The starting design is a nanobody modelled against a DUF4440 domain-containing protein, with its binding loops gathered around a loop of the target.

Target sequence: MPDSEREAELLDAERTLQAAQRAGDVAALDQLLVDQLIAIGPQGGKHTKREDLAAHRDRTSVIEELVEEELDLLVVGSTGVTFFLGRVAGVFDGGPFAARLRYTRTWIHDDAHGWRVLAAHISPV

Starting nanobody, numbered sequentially rather than by an antibody scheme: EVQLVESGGGVVQPGRSLRLSCAASGFTFSDKNMHWVRQAPGKGLEWIGNIVPWGFTAYNPSLKSLVTISRDDSTNTLYLQMNSLRAEDTAIYYCARARSRKDEDGDIVFEYWGKGTLVTVSS

Structure prediction before any mutation:
Amino acid sequence: MPDSEREAELLDAERTLQAAQRAGDVAALDQLLVDQLIAIGPQGGKHTKREDLAAHRDRTSVIEELVEEELDLLVVGSTGVTFFLGRVAGVFDGGPFAARLRYTRTWIHDDAHGWRVLAAHISPV
Amino acid sequence: EVQLVESGGGVVQPGRSLRLSCAASGFTFSDKNMHWVRQAPGKGLEWIGNIVPWGFTAYNPSLKSLVTISRDDSTNTLYLQMNSLRAEDTAIYYCARARSRKDEDGDIVFEYWGKGTLVTVSS
């Protein structure tokens, strides 16, 4: 598969992930995240896929606004990286949150699943 | 038993900075949204801001440029950094944990509170 075709698919996967996060769509998120996922938040906290899915399922995490300001992609073979800049706002655990953030997401590709997120790191701007 | 214990208060001169700490125990701190609230003498409670897991924050717009909330999940500690302190920042400062959902009016409901730490800003 050409890198340009995989790049187009990665773009679609990234935006599908954003839509799933905005909707709290646990089934879509489950398919877009590998079980081994580690996400690192803007102050260094580590979170797993199980924790992320539970927050959406239980509605302790509700994203009300997610606005993509910039997106860059890099594909090398079956490895992809997306570089998102944007604003995220919503409610978590009974309280509001809002931030402008950069996300670096590392994606892996296989023919059975397409693109899925392996790791994420979130930095404040 | 949920416990929240604030520290770092005291008397400080105007224009100085101060960092408050809140030691949490009796629950999984890394899973919870944590808040700072203050009460100036003779006034009501004023929400300062919060920090959720992953480190996202929200602040009272009137205090946004003066405060920073952070957390260290490895030590179960919540922090409030305050800069350029003024006499009107004199207050008892509380850390608090809210219910997972707001009440039917959309207000934050705080279930657990610390005893507070007094900050006095005076020359």

CDR1 meets target F92 and D93, CDR2 spreads over target P42, H47 and P96 to A98, and CDR3 reaches target R59, D93 and G94. All structures and effects on binding described here are computed, not measured. Each variant is compared with the reference, the best design up to that point.

The first replacement is N33R in CDR1. The asparagine lies against target F92 and D93 and hydrogen bonds with both. Owing to N33R, the complex is predicted to weaken. The variant has no reliable modelled position, perhaps because arginine is too long for this close polar fit.

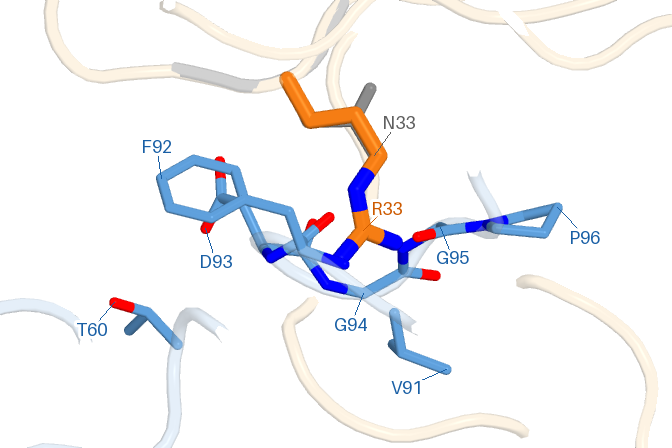
N33R is overlaid on the reference pose near target F92 and D93, with the old side chain gray, the new one orange and target residues blue. Here and below, any dashes link polar atoms that lie close in one sampled model; the description keeps to bonds found in a majority of the models.

In CDR3, S100Y replaces a serine that hydrogen bonds to target D93 and, backbone to backbone, to G94. Scoring S100Y suggests poorer binding. Its placement is uncertain, but a rigid ring may be hard to accommodate beside the target loop.

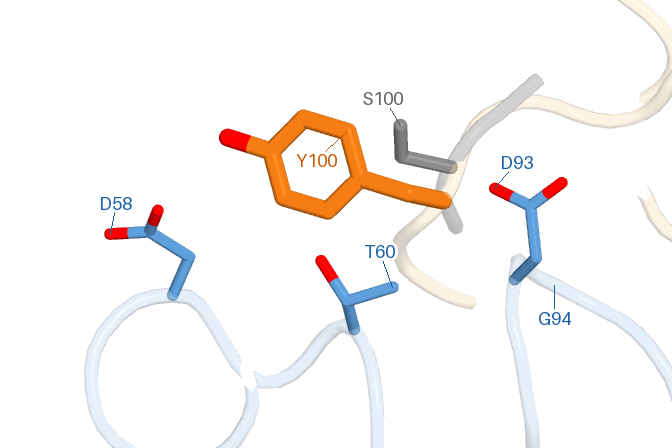
S100Y is shown with target D58, T60, D93 and G94.

The next variant combines K32Y and K102T. Binder K32 grazes target D93, while K102 makes no lasting contact. One would expect this variant to bind more weakly than the reference. No dependable arrangement emerges, and neither replacement can be blamed alone.

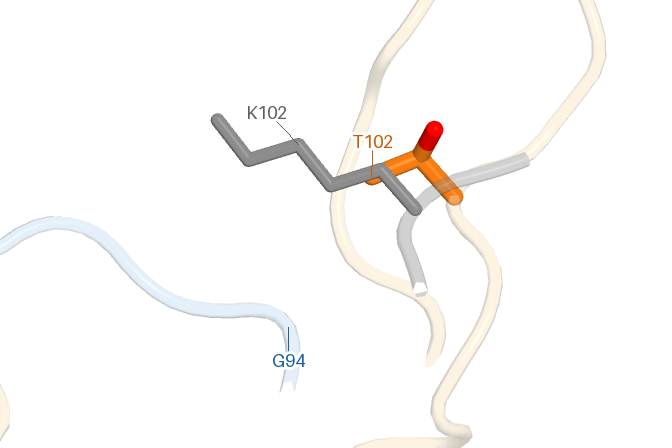
K102T is overlaid on the reference pose near target G94.

F56R changes a CDR2 phenylalanine that rests against target P42, F97, L101 and I122. With this replacement, the modelled complex weakens. The new contacts are unresolved, although these nonpolar neighbours would probably compensate poorly for the water a charged group must shed.

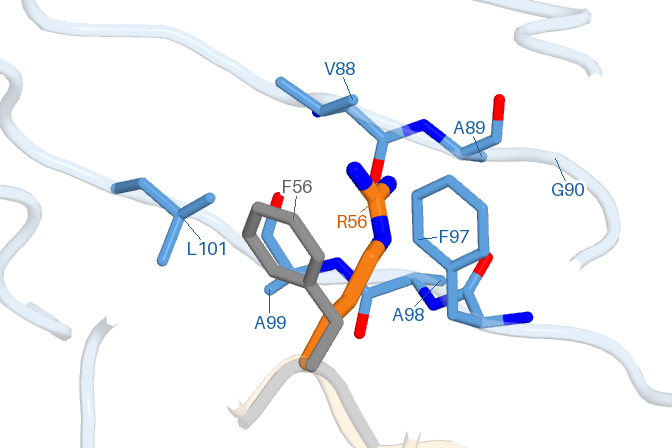
F56R is overlaid on the reference pose near target F97, A99 and L101.

N33F returns to the asparagine bonded to target F92 and D93. Scoring it suggests poorer binding, with no trustworthy pose. Since charged and aromatic replacements both lose ground, the small size and hydrogen bonding of asparagine probably matter.

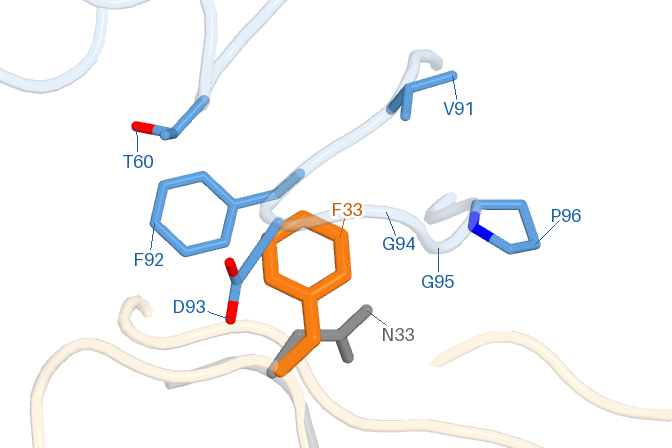
N33F is overlaid on the reference pose near target F92 and D93.

W54Q replaces a CDR2 tryptophan that touches target H47 and I122 and hydrogen bonds to the histidine. This variant is expected to bind less tightly than the reference. Its geometry is unsettled, but glutamine, though able to donate a hydrogen bond, probably cannot replace the broad surface of the ring.

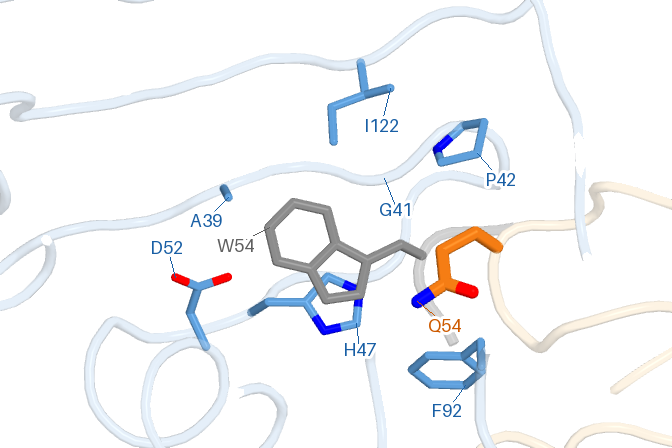
W54Q is shown with target P42, H47 and I122.

S100A removes the hydroxyl from the serine bonded to target D93 and G94. The complex is predicted to hold about as well as before. Alanine loses the bond to D93 but keeps the backbone bond to G94, which suggests that the hydroxyl contributes little.

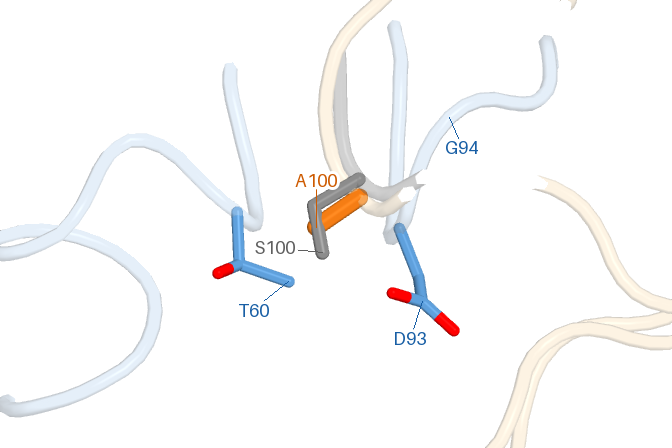
S100A is shown with target T60, D93 and G94.

T57F alters a CDR2 threonine whose backbone pairs with that of target A98. Scoring T57F suggests essentially unchanged binding. The hydrogen bond persists, as is plausible for a contact that makes no use of the side chain.

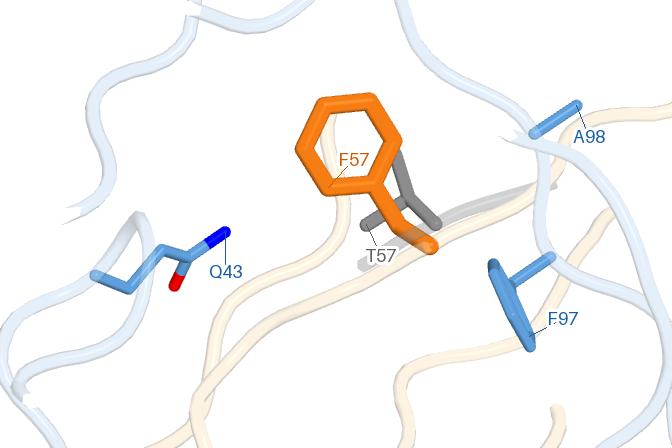
T57F is shown with target Q43, F97 and A98.

W54T and R101Q together replace the tryptophan beside target H47 and I122 and a CDR3 arginine lying against target R59. One would expect weaker binding than with the reference. The variant cannot be placed reliably. Losing the ring could suffice, as W54Q suggests, but the share of R101Q is unknown.

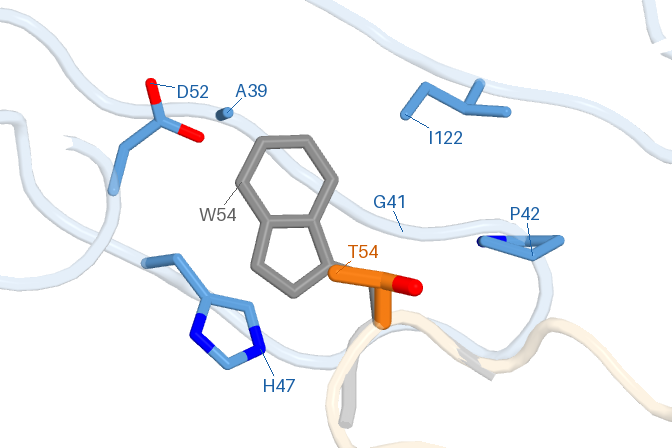
W54T is overlaid on the reference pose near target H47 and I122.

I108E changes a CDR3 isoleucine that only brushes target G94 and P96. Owing to I108E, the computed complex weakens. No clear pose results, and such light contacts do not explain the loss, though a new negative charge in the vicinity of target D93 might contribute.

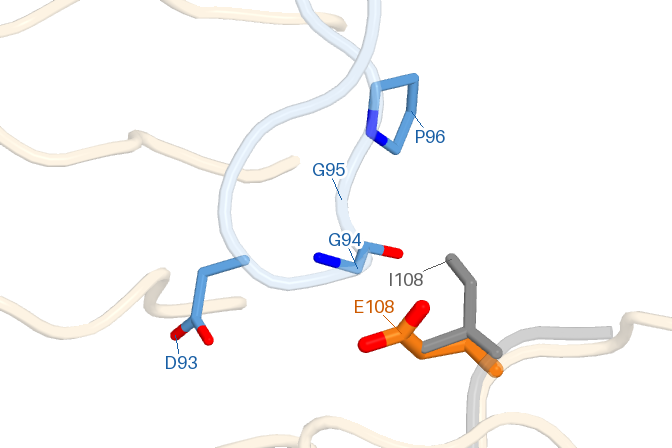
I108E is shown with target D93 through P96.

F56L puts leucine in place of the ring that meets target P42, F97, L101 and I122. Scoring suggests about the same binding. Leucine exchanges those neighbours for target A99, so an aromatic ring appears unnecessary here.

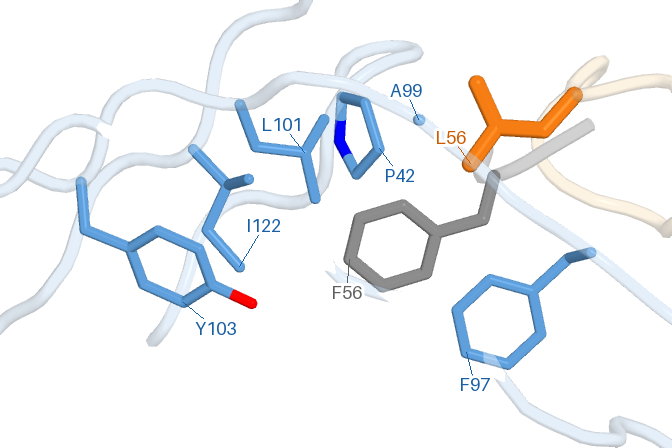
F56L is shown with target F97, A99 and L101.

S100K lengthens the residue bonded to target D93 and G94. One would expect this variant to bind about as tightly as the reference. Lysine retains the backbone bond to G94, loses the bond to D93 and leans on target T60. Its flexibility may let it fit where tyrosine does not.

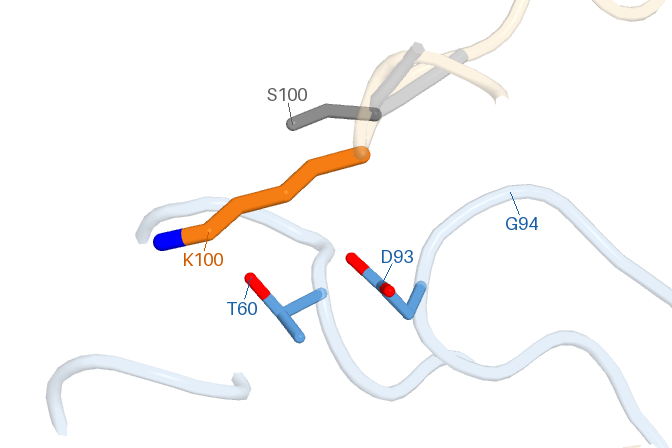
S100K is shown with target T60, D93 and G94.

I51T replaces a CDR2 isoleucine in marginal contact with target Q43. The predicted complex stays about as stable as before. Threonine has no persistent target partner, while binder A98 gains contact with target G94. Position 51 seems peripheral, and the starting design remains the reference.

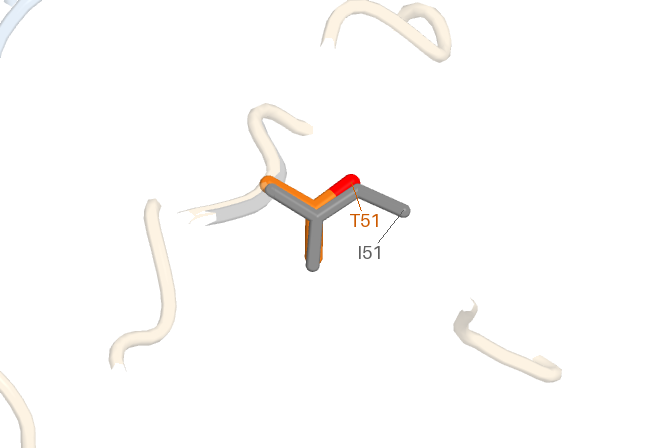
I51T is shown with the old binder overlaid on the new pose and no target residue close enough to draw.

K102L changes the CDR3 lysine that has no lasting contact with the target. Scoring K102L suggests far better binding. Leucine settles against target V91 and G94, plausibly burying nonpolar surface that the charged lysine leaves exposed. Elsewhere, binder K32 gains a salt bridge to target D93, binder S100 loses its hydrogen bond to that aspartate, and binder F56 reaches target P124. These shifts may share in the effect. The variant becomes the reference.

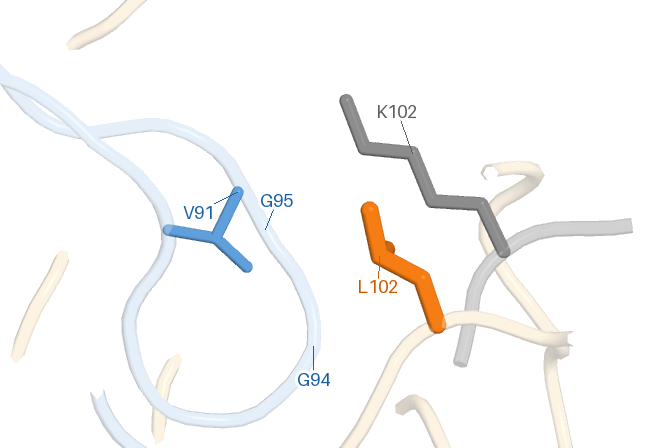
K102L is shown with target V91, G94 and G95.

On this background, D31N and A58V are made together. Binder D31 now skims target D93, and binder A58 touches target P96. One would expect the pair to bind more tightly than the reference. Valine spans target P96 and F97, while asparagine lightly meets target Q43 and D93. Fuller packing, less charge repulsion or both could be responsible, since neither replacement is tested alone. Both are carried forward.

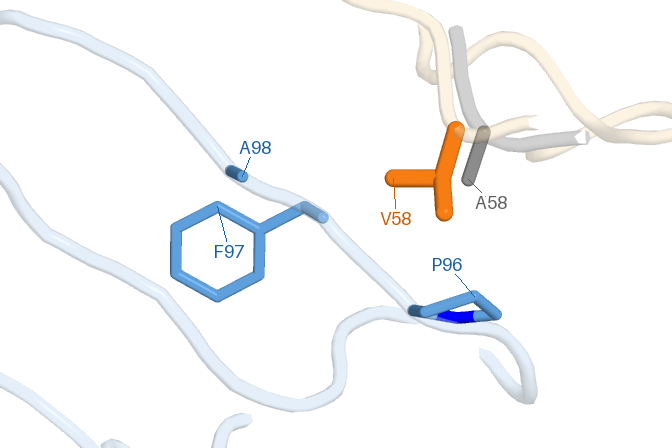
A58V is shown with target P96, F97 and A98.

F56S shortens the phenylalanine, which in the current reference lies against target A99, L101 and P124. Owing to F56S, the complex is predicted to strengthen. Serine hydrogen bonds to the backbone of target A98, and binder P53 gains contact with target Q43. Although leucine and arginine were tried on the starting background, the series suggests that the ring is dispensable and that a small neutral hydrogen bonding group suits this strand better than a long charged one. F56S is kept.

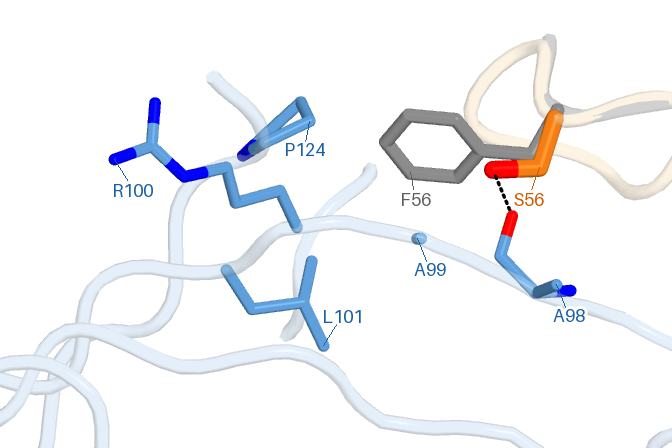
F56S is shown with target A98, A99, L101 and P124.

The best design overall carries D31N, F56S, A58V and K102L. It has a confidently modelled interface and is predicted to bind far better than the start.

Final sequence: EVQLVESGGGVVQPGRSLRLSCAASGFTFSNKNMHWVRQAPGKGLEWIGNIVPWGSTVYNPSLKSLVTISRDDSTNTLYLQMNSLRAEDTAIYYCARARSRLDEDGDIVFEYWGKGTLVTVSS

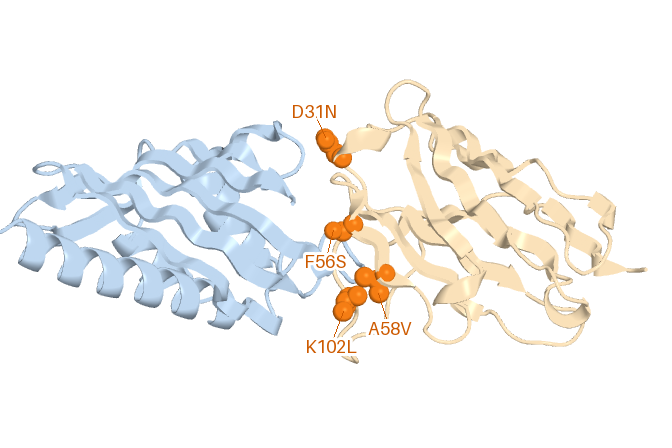
The final complex is shown with the target pale blue, the binder pale orange and side chains that differ from the start as orange spheres.

For this target, the predictions favor a binder that surrounds the loop from V91 to F97 with nonpolar side chains. Binder L102, the replacement with the largest predicted gain, covers target V91 and G94. Binder W47 and V58 meet target P96, and binder V52, P53 and W54 meet target F92, with the large W54 ring also reaching target P42 and F97.

The favored polar contacts largely address the target backbone: binder N33, N50 and S56 use short side chains to bond to target F92, P96 and A98, respectively. Binder K32 supplies a positive charge for target D93. Binder position 100 holds target G94 through its main chain and accepts serine, alanine or lysine. The predictions argue against giving the binder bulky residues at 33, glutamine in place of the ring at 54, arginine at 56, tyrosine at 100 or glutamate at 108.